The target is the mitochondrial frataxin-like protein of Leishmania donovani: AATTGASDATTTAQVVHYSKLGMDGFTDIKFNTAADELLELVETKVDALDSAAVEDVSCNGGVLTLETTERGTFILNKQAPNVQLWLSSPISGPHHYDMITVTQDGHEKVSWKSDHDGHDLVKKLEKELTEVLGTAFKL

The starting design is a 65-residue minibinder: NPLTREEFIRELIRELGASEEDAQYGAILYEFLLRKMSPEEARRRARAWAREYKARFGDLLDASR

The site is a face of the target's β-sheet, running from acidic Asp56 and Glu67, across Val63, Ile75 and Ser88, to Trp86, His96 and the turn between Pro90 and Pro94. The binder covers it with helix 2, including Glu21, Tyr25, Ile28 and Phe32, and helix 3, including Tyr53 and Phe57. Every structure and binding change here comes from a model's assessment of each variant's interface, and none is measured. Each round mutates the best binder so far, the parent sequence, and is judged against it.

What happens when the binder takes Glu21Val, Tyr25Leu, Leu29Ser and Tyr53Gln together?

Prediction: Computed binding falls sharply, and the binder cannot be placed reliably. Originally, Glu21 hydrogen-bonds to target His96 and both tyrosines rest against target Ser88. Removing that bond and both rings may leave too little to anchor the helices.

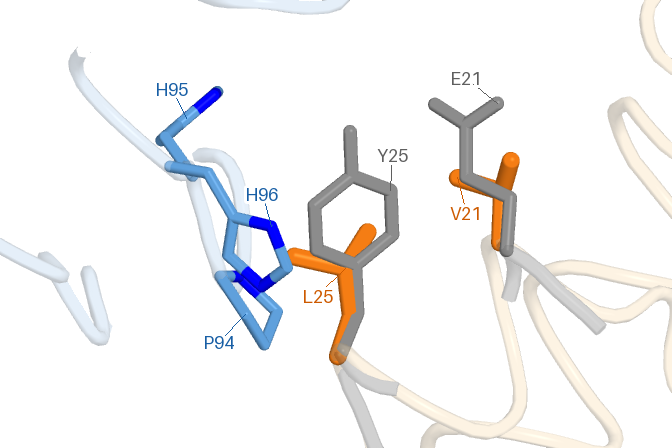
Tyr25Leu and Glu21Val near target Pro94 and His96, with old side chains gray, new ones orange and target residues blue. Each close-up shows one of several predicted models, with close polar atoms joined by dashes; the text goes by what most predictions agree on, which may be fewer bonds.

How do Glu21Ile, Tyr25Thr and Arg56Lys fare?

Prediction: The predicted effect is strongly negative. Lys56 keeps the bond to the target's Pro90 backbone, but Ile21 loses target His96, and short Thr25 only grazes the surface that tyrosine covers.

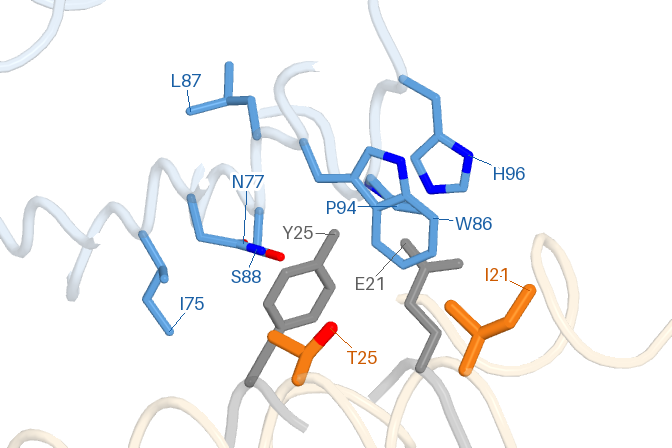
Tyr25Thr and Glu21Ile beside target Ile75, Trp86 and His96.

What about Glu21Trp, Leu29Gln, Tyr53His and Phe57Thr?

Prediction: This variant is predicted to bind far worse, with no dependable pose. In the parent sequence, Phe57 lies along target Pro90 to Gly93 and Tyr53 against target Pro94, packing that smaller replacements may fail to supply.

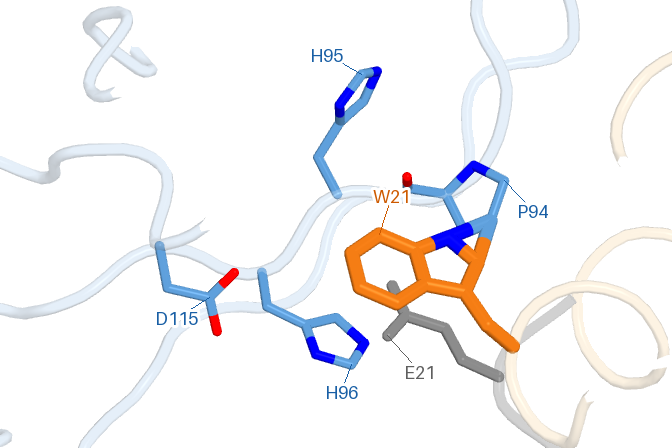
Glu21Trp near target His95, His96 and Asp115.

Where do Glu21Asp, Tyr25His and Asp62Pro lead?

Prediction: They are predicted to destabilize the complex greatly. His25 hydrogen-bonds to target Ser88 and His96, but shorter Asp21 loses its own bond to that histidine. The binder shifts, taking Phe32 off the target's acidic pair, so new bonds need not mean a better fit.

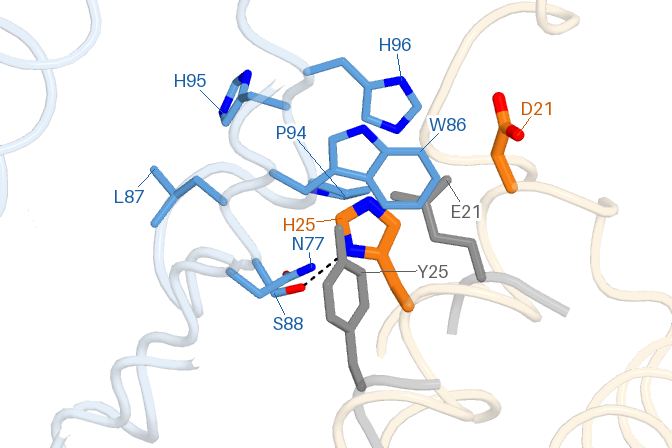
Tyr25His and Glu21Asp with target Trp86, Ser88 and His96.

What follows from Glu21Ile, Phe32Ser, Arg35Gln and Tyr53Ser?

Prediction: Computed binding drops steeply. In an altered pose, Ser32 bonds to the target's Asn60 backbone, but Ser53 loses steady contact and the binder's Lys36 gives up its salt bridge to target Glu67.

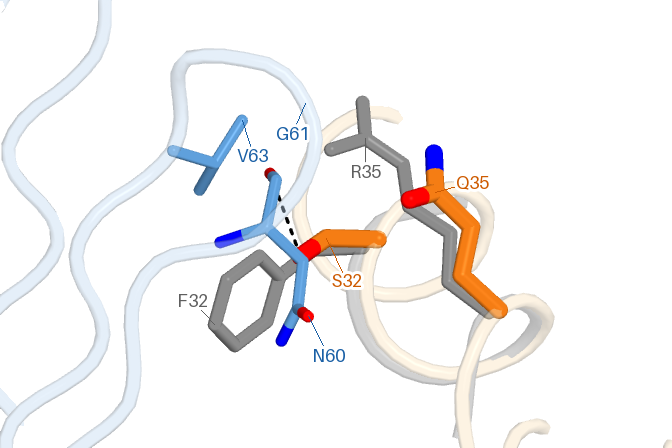
Phe32Ser and Arg35Gln near target Asn60, Gly61 and Val63.

How does the complex respond to Glu15Asp, Tyr25Met, Phe32Tyr and Trp49Phe?

Prediction: The predicted effect is large and negative. The added hydroxyl of Tyr32 bonds to target Asp56 and Glu67, yet Ile28 leaves target Val63 and Arg35 loses its bond to target Ser58. These losses may outweigh the local gain.

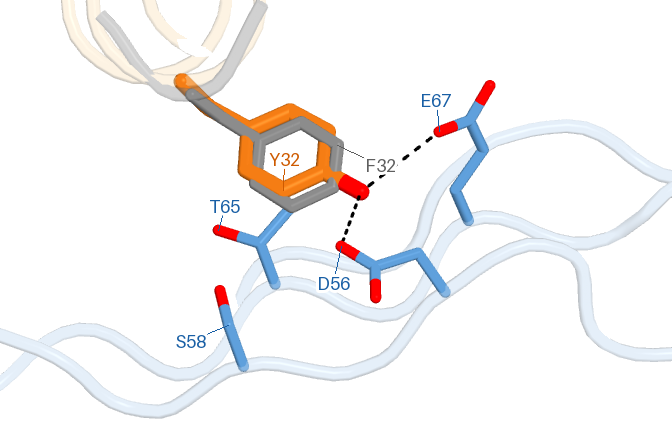
Phe32Tyr with target Asp56, Thr65 and Glu67.

What do Phe32His, Arg35Leu, Phe57His and Leu61Ala do?

Prediction: The design is predicted to bind much worse. His32 finds hydrogen bonds to target Ser58, Asn60 and Thr65, but His57 covers less of the turn and Ala61 lets go of target Pro94. The binder moves, drawing Glu21 away from target Trp86 and His96.

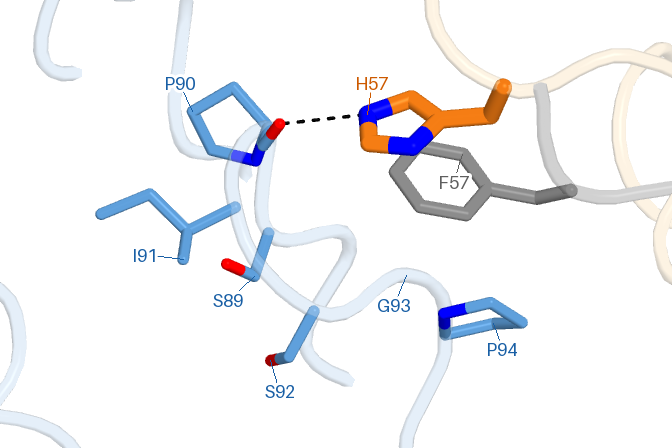
Phe57His beside target Ser89 to Pro94.

And if the mutations are Glu21Asn, Phe32His, Arg35Lys and Arg56Ile?

Prediction: Computed binding goes far down, and no trustworthy pose emerges. The original Glu21, Arg35 and Arg56 bond to target His96, Ser58 and Pro90 respectively, so this set may loosen widely separated attachments at once.

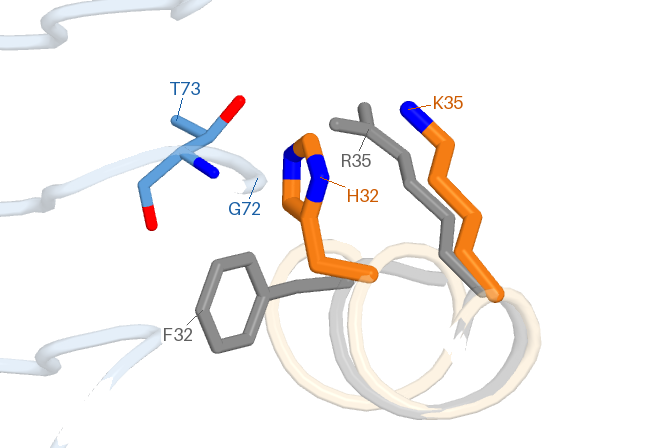
Phe32His and Arg35Lys near target Gly72 and Thr73.

Which way do Phe32Tyr, Trp49Phe and Leu61Phe move the design?

Prediction: They are predicted to destabilize the complex severely. Tyr32 again bonds to the target's acidic pair, and Phe61 reaches target His96. Lys36 loses target Asp56 and the binder's Arg56 its bond to target Pro90, but this mixed exchange does not explain so large a fall.

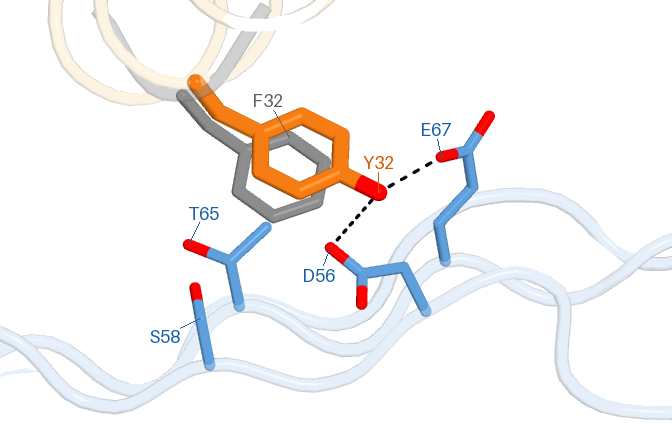
Phe32Tyr among target Asp56, Ser58, Thr65 and Glu67.

What comes of Tyr25Gln, Phe32Gln, Tyr53Asn and Phe57Thr?

Prediction: The predicted effect is heavily negative. Gln25 bonds to target Asn77 and Ser88, but the binder is displaced, and Asn53 and Thr57 all but leave the target. Giving up so much aromatic surface together is a plausible cause.

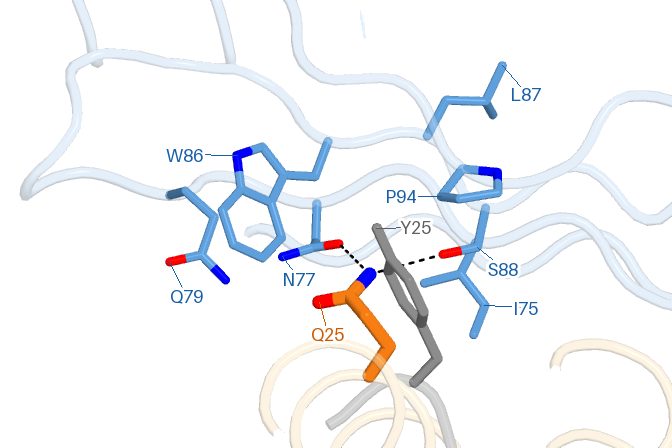
Tyr25Gln with target Asn77, Trp86 and Ser88.

How about Phe32Asn, Lys36Ile, Tyr53Thr and Phe57Trp?

Prediction: This binder is predicted to bind far worse, and its placement is uncertain. Uncharged Ile36 cannot replace lysine's salt bridges to target Asp56 and Glu67, and Thr53 probably lacks the reach of tyrosine.

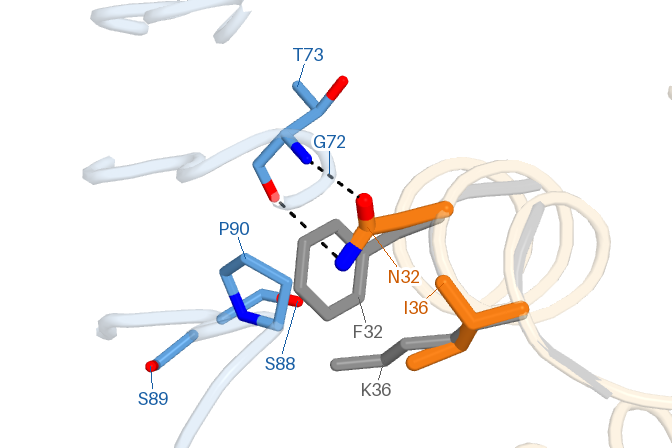
Phe32Asn and Lys36Ile near target Thr73, Ser88 and Pro90.

What if Glu21Asp and Tyr25His come with Arg44Ala and Leu61Phe?

Prediction: Computed binding is much lower. His25 takes over the bond to target His96 from position 21, while Ile28 leaves target Ile75. Phe61 loses leucine's contact with target Pro94, and position 44 stays outside the interface.

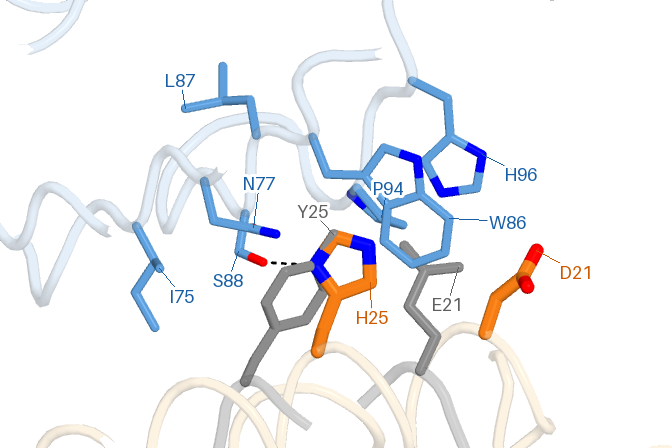
Tyr25His and Glu21Asp beside target Ile75, Ser88 and His96.

How does a round of Tyr25Leu, Phe32Leu, Tyr53Asn and Arg56Ser turn out?

Prediction: It is predicted to destabilize the complex badly, leaving the binder's position unresolved. The leucines stay hydrophobic but lack flat rings to lay on the sheet, and Ser56 is probably too short for arginine's bond to the target's Pro90 backbone.

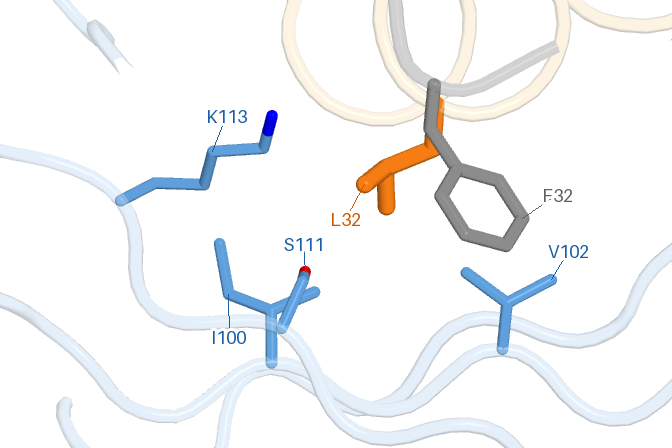
Phe32Leu near target Ile100, Val102, Ser111 and Lys113.

And Glu21Asp and Tyr25His with Phe32His?

Prediction: The predicted effect is again strongly negative. His25 bonds to target Ser88 while Tyr53 loses its bond there, and His32 trades the acidic pair for target Thr73. Asp21 with His25 fares poorly in each combination, though the pair is never tested alone. The starting design remains the parent sequence.

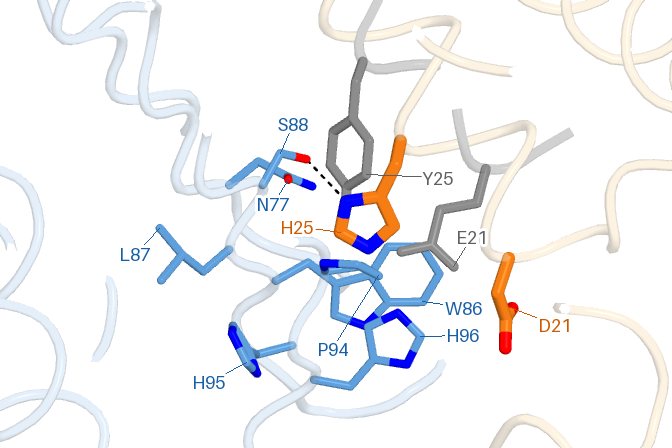
Tyr25His and Glu21Asp with target Trp86, Ser88, Pro94 and His96.

What results from Glu15Asp, Ile28Leu, Leu60Gln and Ser64Met?

Prediction: Computed binding goes up, and this becomes the parent sequence. Leu28 keeps isoleucine's contacts with target Val63, Ile75 and Asn77, while Asp15 stays off the interface. Met64 reaches target His96 and Gln60 brushes the turn, where neither predecessor holds steady contact. Tyr25 also gains target Trp86 and Leu87. Widening the interface with its anchors intact may explain the gain, though no mutation is isolated.

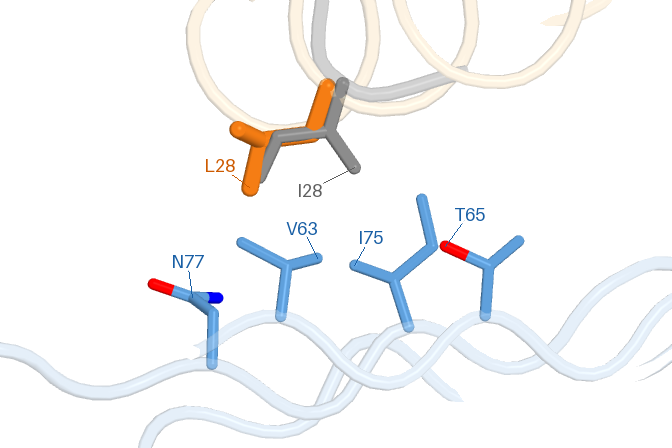
Ile28Leu among target Val63, Thr65, Ile75 and Asn77.

Where do Phe8Met, Tyr25Gln, Phe32Lys and Arg45Lys take the binder?

Prediction: It is predicted to bind slightly better, and all four mutations carry forward. Gln25 swaps ring packing for hydrogen bonds to target Asn77 and Ser88. Despite its charge, Lys32 leaves the acidic pair, bonding to target Ser58 and the Val63 backbone. The binder's Trp49 settles against target Ile75, perhaps making up for the lost tyrosine. Met8 has no steady contact and Lys45 loses arginine's salt bridge to target Glu67, so the gains come with a cost.

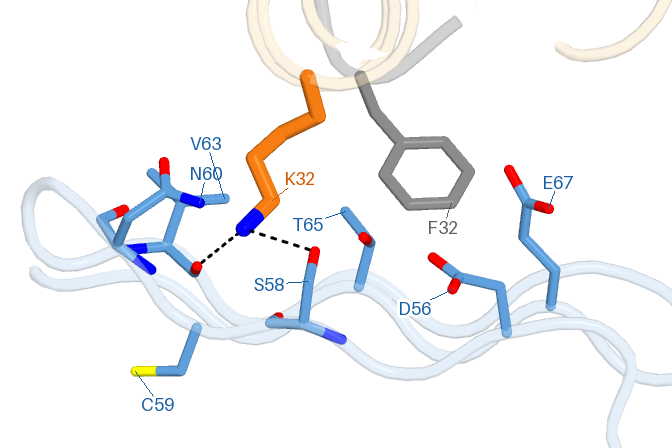
Phe32Lys with target Ser58, Asn60, Val63 and Thr65.

What happens with the reversions Gln25Tyr and Lys32Phe, plus Phe57Trp?

Prediction: Computed binding is essentially unchanged, and the parent sequence stays. The restored rings recover their earlier packing, while Trp49 leaves target Ile75 and Ser88. Trp57 exchanges target Pro90 for Pro94. The aromatic and polar pairs appear to be close alternatives, although the third mutation blurs the comparison.

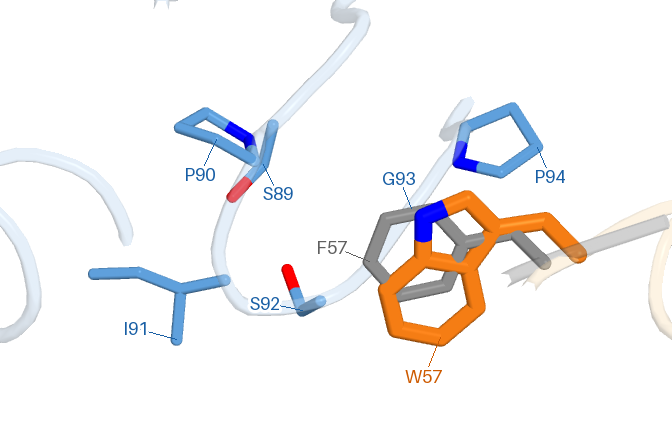
Phe57Trp along target Ser89 to Pro94.

What do Ser19Asn, Asp22Ala and Asp59Glu bring?

Prediction: The predicted effect is slightly positive, giving a new parent sequence. None of these positions contacts the target steadily, before or after. Elsewhere, Lys45 forms a salt bridge to target Glu67, and Phe57 and Gln60 meet target Pro94. Alanine and glutamate suit helices better than aspartate and may steady the binder, but direct contacts offer no explanation.

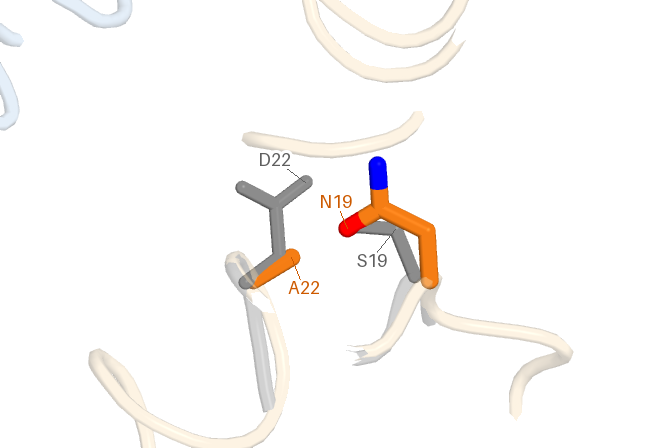
Ser19Asn and Asp22Ala, with no target residue near enough to draw.

How do Gln25Tyr and Lys32Phe fare alongside Gln60Leu and Met64Ser?

Prediction: This variant is predicted to bind worse and is set aside. The rings again regain their packing, but Leu60 cannot make glutamine's bond to the target's Ser92 backbone, and Ser64 loses methionine's hold on target Pro94 and His96. Since the same rings accompany a neutral result earlier, the helix 3 mutations are the likelier cause.

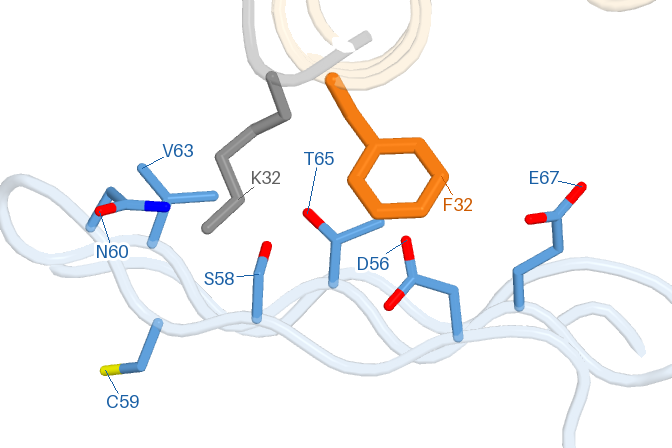
Lys32Phe near target Asp56, Ser58, Thr65 and Glu67.

The best design comes from the round adding Ser19Asn, Asp22Ala and Asp59Glu, and is predicted to bind far better than the start, with a confidently modelled interface: NPLTREEMIRELIRDLGANEEAAQQGALLYEKLLRKMSPEEARRKARAWAREYKARFGEQLDAMR

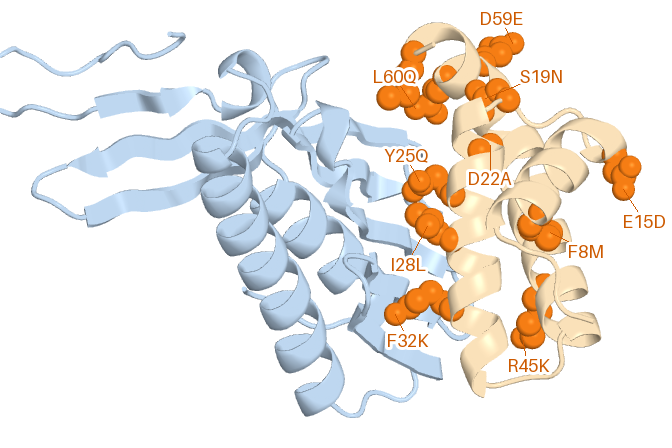
The final complex, with the target pale blue, the binder pale orange and side chains that differ from the start as orange spheres.

What, then, does this target want? On binder helix 2, the predictions favor Glu21 bonding to target His96, an aliphatic residue at 28 over target Val63, and Lys36 facing target Asp56 and Glu67. Positions 25 and 32 accept either glutamine and lysine for hydrogen bonding or tyrosine and phenylalanine for packing.

On helix 3, they favor aromatic Trp49, Tyr53 and Phe57 across target Ile75, Ser88 and the turn, Arg56 and Gln60 bonding to that turn's backbone, and hydrophobic Leu61 and Met64 against target Pro94. They argue against replacing Glu21, shrinking Tyr53 or Phe57, or stripping rings from both helices at once, with the caution that each of these is tested only alongside other mutations.